Nanobody mutations against an Anaplasma ribonuclease P protein

The starting design is a nanobody modelled against the protein component of Anaplasma ribonuclease P, possibly a single domain of it.

Target: MRLRGVVTLKKRREFSHARFSGRSASSGGLLLQAVEDPAGPSGSAGLVRVGFTVSKKSGNSVVRNRIRRRLRVVAQDVISASAARGFCYVFVSSSRLSYAKVSDLRSSLVSCLKRLKLYTPASD

Starting nanobody: QVQLVQSGGGLVQAGGSLRLSCAASVRLDDILYIGWYRQAPGKQRELVADISDDDNTIYADSGKGRFTISRDNAKNTVYLQMNRLKPEDTAVYYCHAWILNGDITEAWGQGTQVTVSS

The two are predicted to dock like this:
Amino acid sequence: MRLRGVVTLKKRREFSHARFSGRSASSGGLLLQAVEDPAGPSGSAGLVRVGFTVSKKSGNSVVRNRIRRRLRVVAQDVISASAARGFCYVFVSSSRLSYAKVSDLRSSLVSCLKRLKLYTPASD
Amino acid sequence: QVQLVQSGGGLVQAGGSLRLSCAASVRLDDILYIGWYRQAPGKQRELVADISDDDNTIYADSGKGRFTISRDNAKNTVYLQMNRLKPEDTAVYYCHAWILNGDITEAWGQGTQVTVSS
């Protein structure tokens, strides 16, 4: 699934970089890792880069893929509109996310972004 | 509350070895990531190594090839074996974990001093 307004991380090194050099916050069974993008805010044509890690303890492959799909929806919804540019974001999930509503996942993500001081919504 | 109890630091001459231990008050199966950060005087805290719930390990370049992280699930303990220590490894080492216990919560150990003399 191609995400609008974001670019998906694919290489193990990119996930390791977020885990190694980033900073993290958790809410509602979601752990969000954020690290400055080495290419800066203009990298990836200005698009924010995102990655998804679903723990094996979250369930079998069917359950984990469902969690990934839900996280992708929430990331497109929130990250593209409200997350600071120039960062890579990695979503790390627990089994709790298999039962959460999409609206709860969205709230958890916003909470994480606020705690990291990376929440930058368009002014309304 | 999850507690991480550290041991194994101290003073050692360059080229020597130390093993750091971190005992968790919960089962390691309930920990997503556990490992060590270090902070030298005047420097920012940096990750040294960690290990995930499925044994995926990450090492900082500064310790790669010299440091090994391992875990003993029966003792709820992780170990950082540090070999061929250099004066640059002198720092306070902090055990750190992300706990899977209904939510995802953070825990830190008390810190242990490692001093490598030349």
């Amino acid at each position: 699934m191609r995400l609008r307004g974001v670019v998906t991380l694919k290489k193990r090194r990119e996930f390791s970089h977020a885990r190694f050099s980033g900073r993290s916050a958790s809410s509602g069974g979601l752990l969000l890792q954020a690290v400055e993008d080495p290419a800066g805010p203009s990298g990836s044509a200005g698009l924010v880069r995102v990655g998804f890690t679903v723990s094996k303890k979250s369930g079998n492959s069917v359950v984990r893929n469902r969690i990934r799909r839900r996280l992708r929806v929430v990331a497109q919804d929130v990250i593209s509109a409200s997350a600071a540019r120039g960062f890579c974001y990695v979503f790390v999930s627990s089994s709790r996310l298999s039962y959460a509503k999409v609206s709860d996942l969205r709230s958890s993500l916003v909470s994480c972004l606020k705690r990291l001081k990376l929440y930058t919504p368009a002014s309304d | 509350q999850v507690q991480l109890v550290q041991s194994g630091g101290g003073l050692v001459q360059a080229g020597g070895s130390l093993r750091l231990s971190c005992a968790a008050s919960v089962r390691l199966d309930d920990i997503l990531y556990i490992g060590w950060y270090r902070q030298a005087p005047g420097k920012q805290r940096e990750l040294v190594a960690d290990i995930s719930d499925d044994d995926n390990t990450i090492y900082a370049d500064s310790g790669k090839g010299r440091f090994t992280i391992s875990r003993d699930n029966a003792k709820n303990t992780v170990y950082l074996q540090m070999n061929r220590l250099k004066p640059e490894d002198t720092a306070v080492y902090y055990c750190h974990a992300w706990i899977l216990n209904g939510d995802i919560t953070e825990a830190w150990g008390q810190g242990t001093q490692v001093t490598v003399s030349s």

Numbering is sequential along each chain, not an antibody scheme. The nanobody's CDR2 and nearby framework meet the target helix carrying R19 and F20, and CDR2 also reaches target S55 and K56. CDR1 touches target R19, L31, K57 and V92, while CDR3 lies across the target's strands and adjoining loops.

All structures and changes in binding are computed predictions, unconfirmed by measurement. Each trial mutates the reference, meaning the best design so far.

1. What does Y33S do in CDR1? It scores far below the starting design. The tyrosine rests against target R19 and L31, and with serine the complex cannot be placed reliably. A large ring probably fills space that serine cannot.

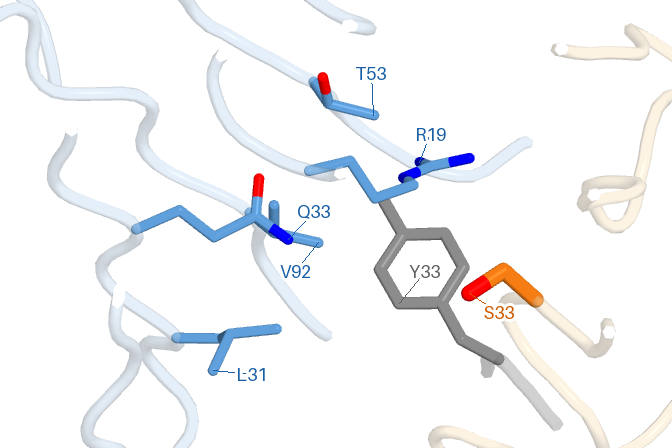
Y33S near target R19, L31 and V92, with the old side chain gray, the new one orange and target residues blue. Each close-up shows one of several predicted models, with close polar atoms joined by dashes; the text counts only contacts that most of the models share.

2. How do D50M and I51V fare together in CDR2? The design is predicted to bind worse. Methionine still contacts target R19 but cannot form aspartate's salt bridge, and V51 loses the isoleucine's faint touch on that arginine. Binder Y33 gains a hydrogen bond to R19 as binder N56 loses one. The missing charge is a plausible cause, though the mutations are not separated.

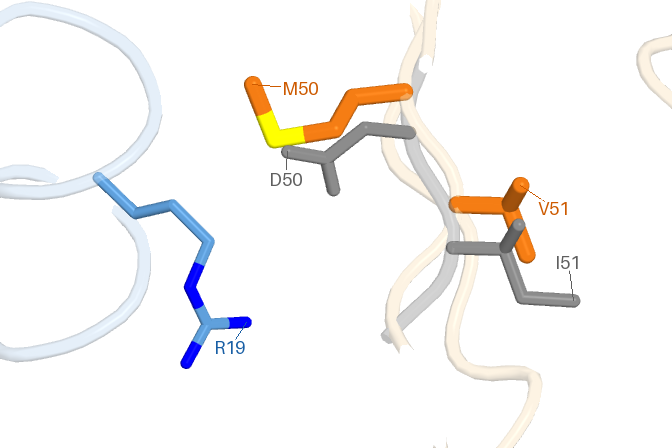
D50M and I51V beside target R19.

3. What about D50I alone? The modelled interface deteriorates sharply. Isoleucine only grazes target R19, and the hydrogen bonds shift as before. Both hydrophobic replacements give up the salt bridge, suggesting that this arginine needs an acidic partner.

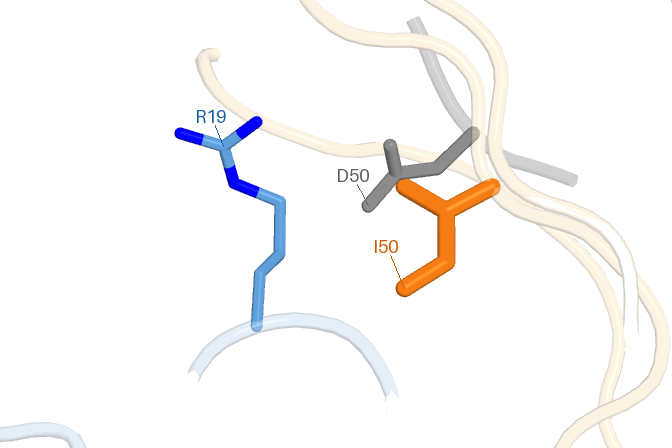
D50I beside target R19.

4. What follows from D53V in CDR2? It is expected to enhance affinity and becomes the reference. A hydrogen bond to target S55 gives way to contact with target K57, whose long hydrocarbon stem can suit valine. Binder D54 also settles against S55 and hydrogen-bonds to the backbone of target K56, which may contribute.

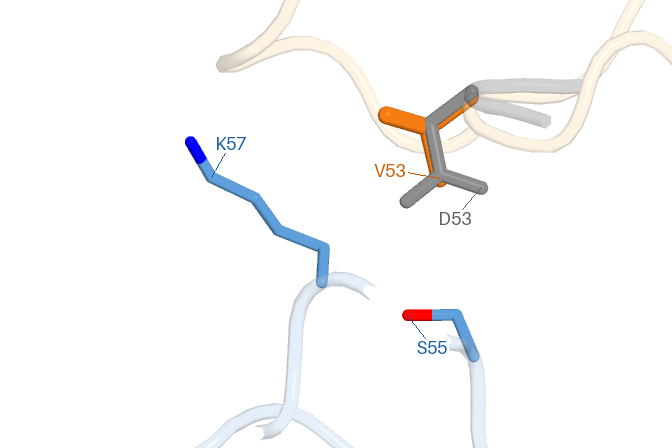
D53V with target S55 and K57.

5. What happens with I58N in CDR2 and D103Y in CDR3? The pair scores below the reference. N58 keeps target F20 but trades contact with R19 for a hydrogen bond to S16. Y103 lies against target G28 and R96, without aspartate's hydrogen bonds to the G28 and G29 backbone. Either mutation could be responsible.

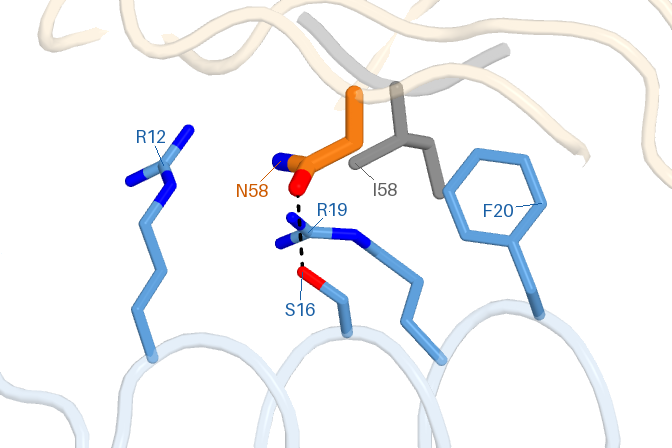
I58N among target R12, S16, R19 and F20.

6. How does I104D fare in CDR3? It is predicted to bind much worse. Isoleucine nestles among target S26, G29, L30, L31 and S94, its backbone hydrogen-bonded to S26. Aspartate leaves that site, takes over binder D103's bonds to the target's glycine loop and pairs with target R96. The salt bridge apparently cannot repay the lost nonpolar contact.

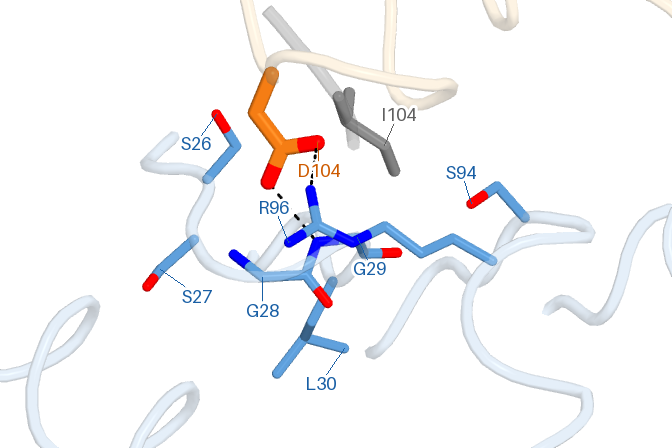
I104D with target S26, G28, G29, L30, S94 and R96.

7. What comes of W98Q in CDR3? The design scores far below the reference. Tryptophan covers target S24 and L31, while the glutamine variant finds no dependable binding position. This strand surface seems to call for a broad ring over a flexible polar chain.

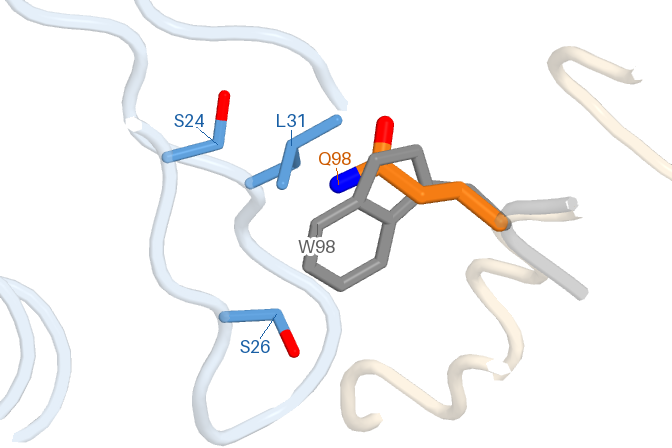
W98Q, laid onto the earlier design's pose, with target S24, S26 and L31.

8. What if D54Y in CDR2 accompanies W98Y? Predicted binding is much worse. The mutations replace an aspartate fitted against target S55 and K56 and shrink the ring over target S24 and L31. The resulting arrangement is too uncertain to read, and the loss cannot be assigned to either.

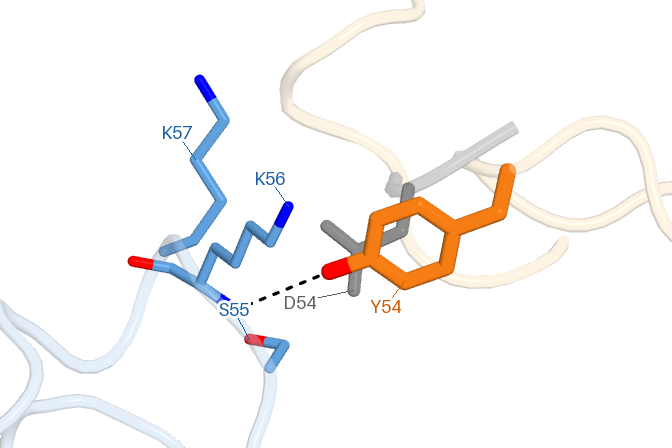
D54Y beside target S55, K56 and K57.

9. How do N56D and I58A do in CDR2? They score about level with the reference, which stays. Where asparagine only brushes target R19, D56 hydrogen-bonds to it through its own backbone and forms a salt bridge with target R12. A58 keeps target F20 but releases R19. The effects may cancel, or both may be small.

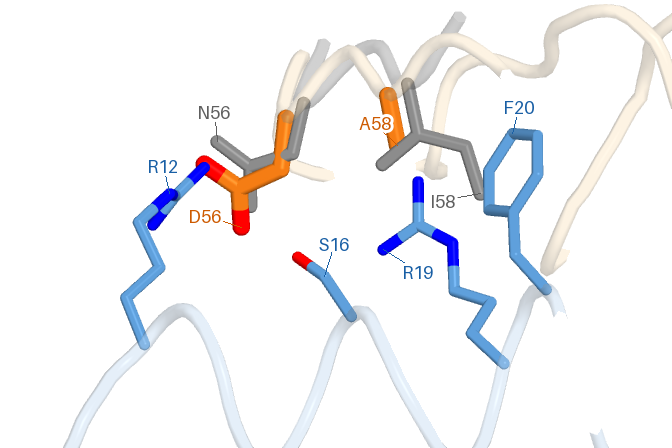
N56D and I58A with target R12, S16, R19 and F20.

10. What do Y33V and D103N do together? They are expected to reduce affinity greatly. Valine hardly reaches target R19 and drops the tyrosine's contacts with L31 and V92. N103 exchanges hydrogen bonds to the target's glycine loop for one to R96. The result of Y33S makes the missing ring a likely contributor, though it is not isolated here.

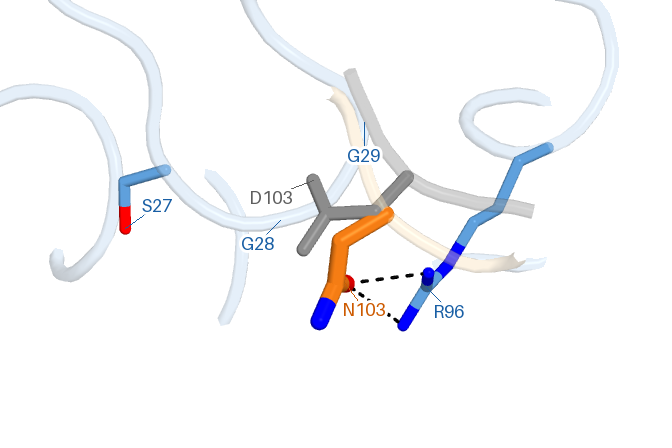
D103N with target G28, G29 and R96.

11. And D54T by itself? The modelled interface deteriorates greatly. Threonine keeps no lasting hold on the target, losing S55 and K56, and binder V53 comes away from target K57. Binder G102 gains backbone bonds to target S94 and R96, apparently too little compensation. Aspartate's shape and charge probably suit this lysine-rich spot.

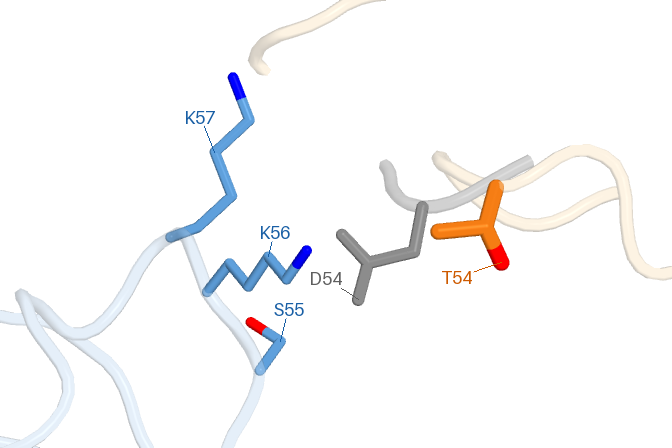
D54T beside target S55, K56 and K57.

12. What is the effect of I58G? It scores above the reference and is carried forward with D53V. Isoleucine's contacts with target R19 and F20 dwindle to a light touch on F20, while framework L47 of the binder now reaches R19. Removing bulk may let the surfaces settle differently, but the contacts do not clearly explain the gain.

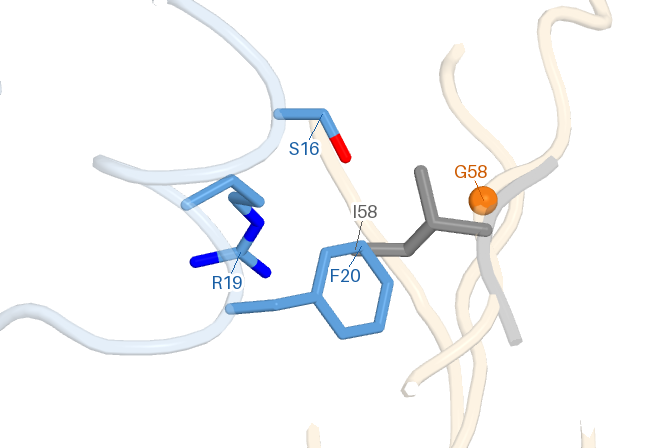
I58G with target S16, R19 and F20.

13. How do L100D and D103P fare in CDR3? The modelled interface improves, and both join the reference. Leucine merely skims target S94, whereas D100 hydrogen-bonds to S94 and S95, including the S95 backbone. P103 gives up the bonds to target G28 and G29. Aspartate plausibly suits the serine loop and proline may stiffen CDR3, but their shares are unknown.

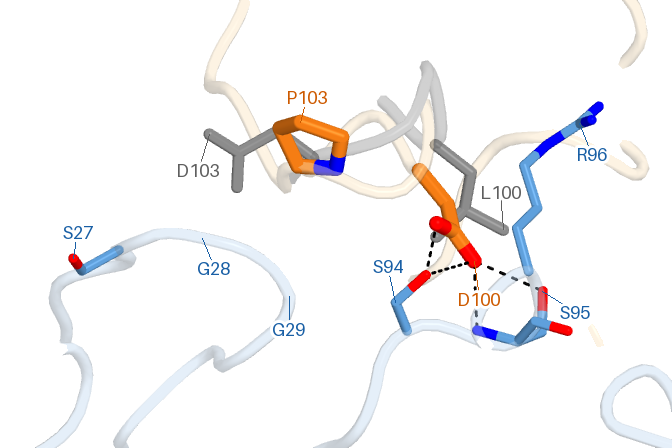
L100D and D103P with target G28, G29, S94, S95 and R96.

14. What about L32G in CDR1 with D100N? The pair is predicted to bind far worse. Glycine loses leucine's slight contact with target V92 and S93. N100 stays against target S94 but without aspartate's hydrogen bonds, and binder G102 loses its bond to S94 too. The broken network, a looser CDR1 or both could explain it.

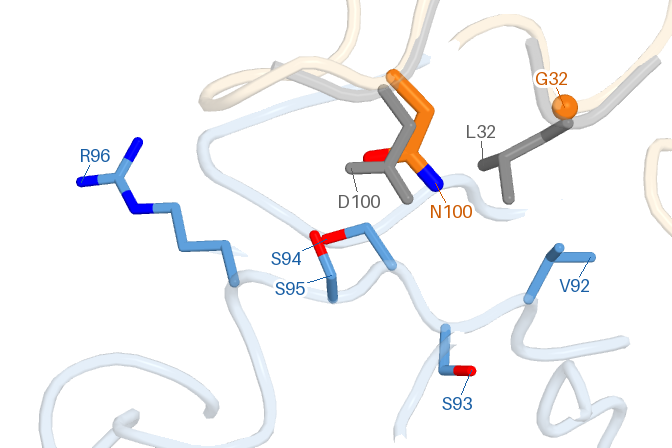
L32G and D100N with target V92, S93, S94, S95 and R96.

15. What does V53I do? Predicted affinity is essentially unchanged, so valine stays. Both side chains lean on target K57, and the extra carbon seems to add nothing.

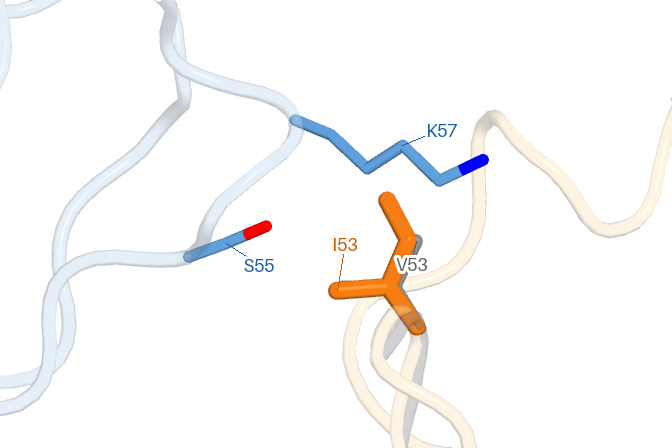
V53I with target S55 and K57.

The best design carries D53V, I58G, L100D and D103P and scores far above the start, with a confidently modelled interface.

Final nanobody: QVQLVQSGGGLVQAGGSLRLSCAASVRLDDILYIGWYRQAPGKQRELVADISVDDNTGYADSGKGRFTISRDNAKNTVYLQMNRLKPEDTAVYYCHAWIDNGPITEAWGQGTQVTVSS

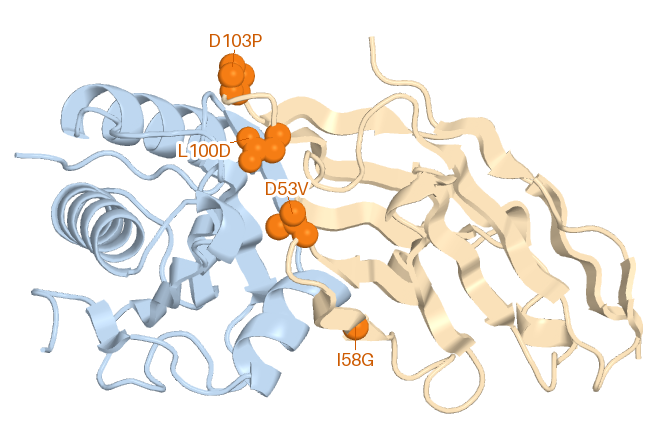
The final complex, with the target pale blue, the binder pale orange and side chains that differ from the start as orange spheres.

What does this target want from a binder? The predictions favor large nonpolar side chains over its strands: binder Y33, W98 and I104 all meet target L31. Around that patch they favor aspartates, with binder D50 at target R19, D54 at target S55 and K56 and, on evidence from paired mutations only, D100 at target S94 and S95. Valine or isoleucine at binder 53 suits target K57. Glycine is favored at binder 58, and proline is accommodated at 103 alongside D100.

The predictions argue against shrinking the binder's aromatic rings, replacing those aspartates or putting aspartate at 104. Even on this basic target, a new salt bridge does not ensure better predicted binding.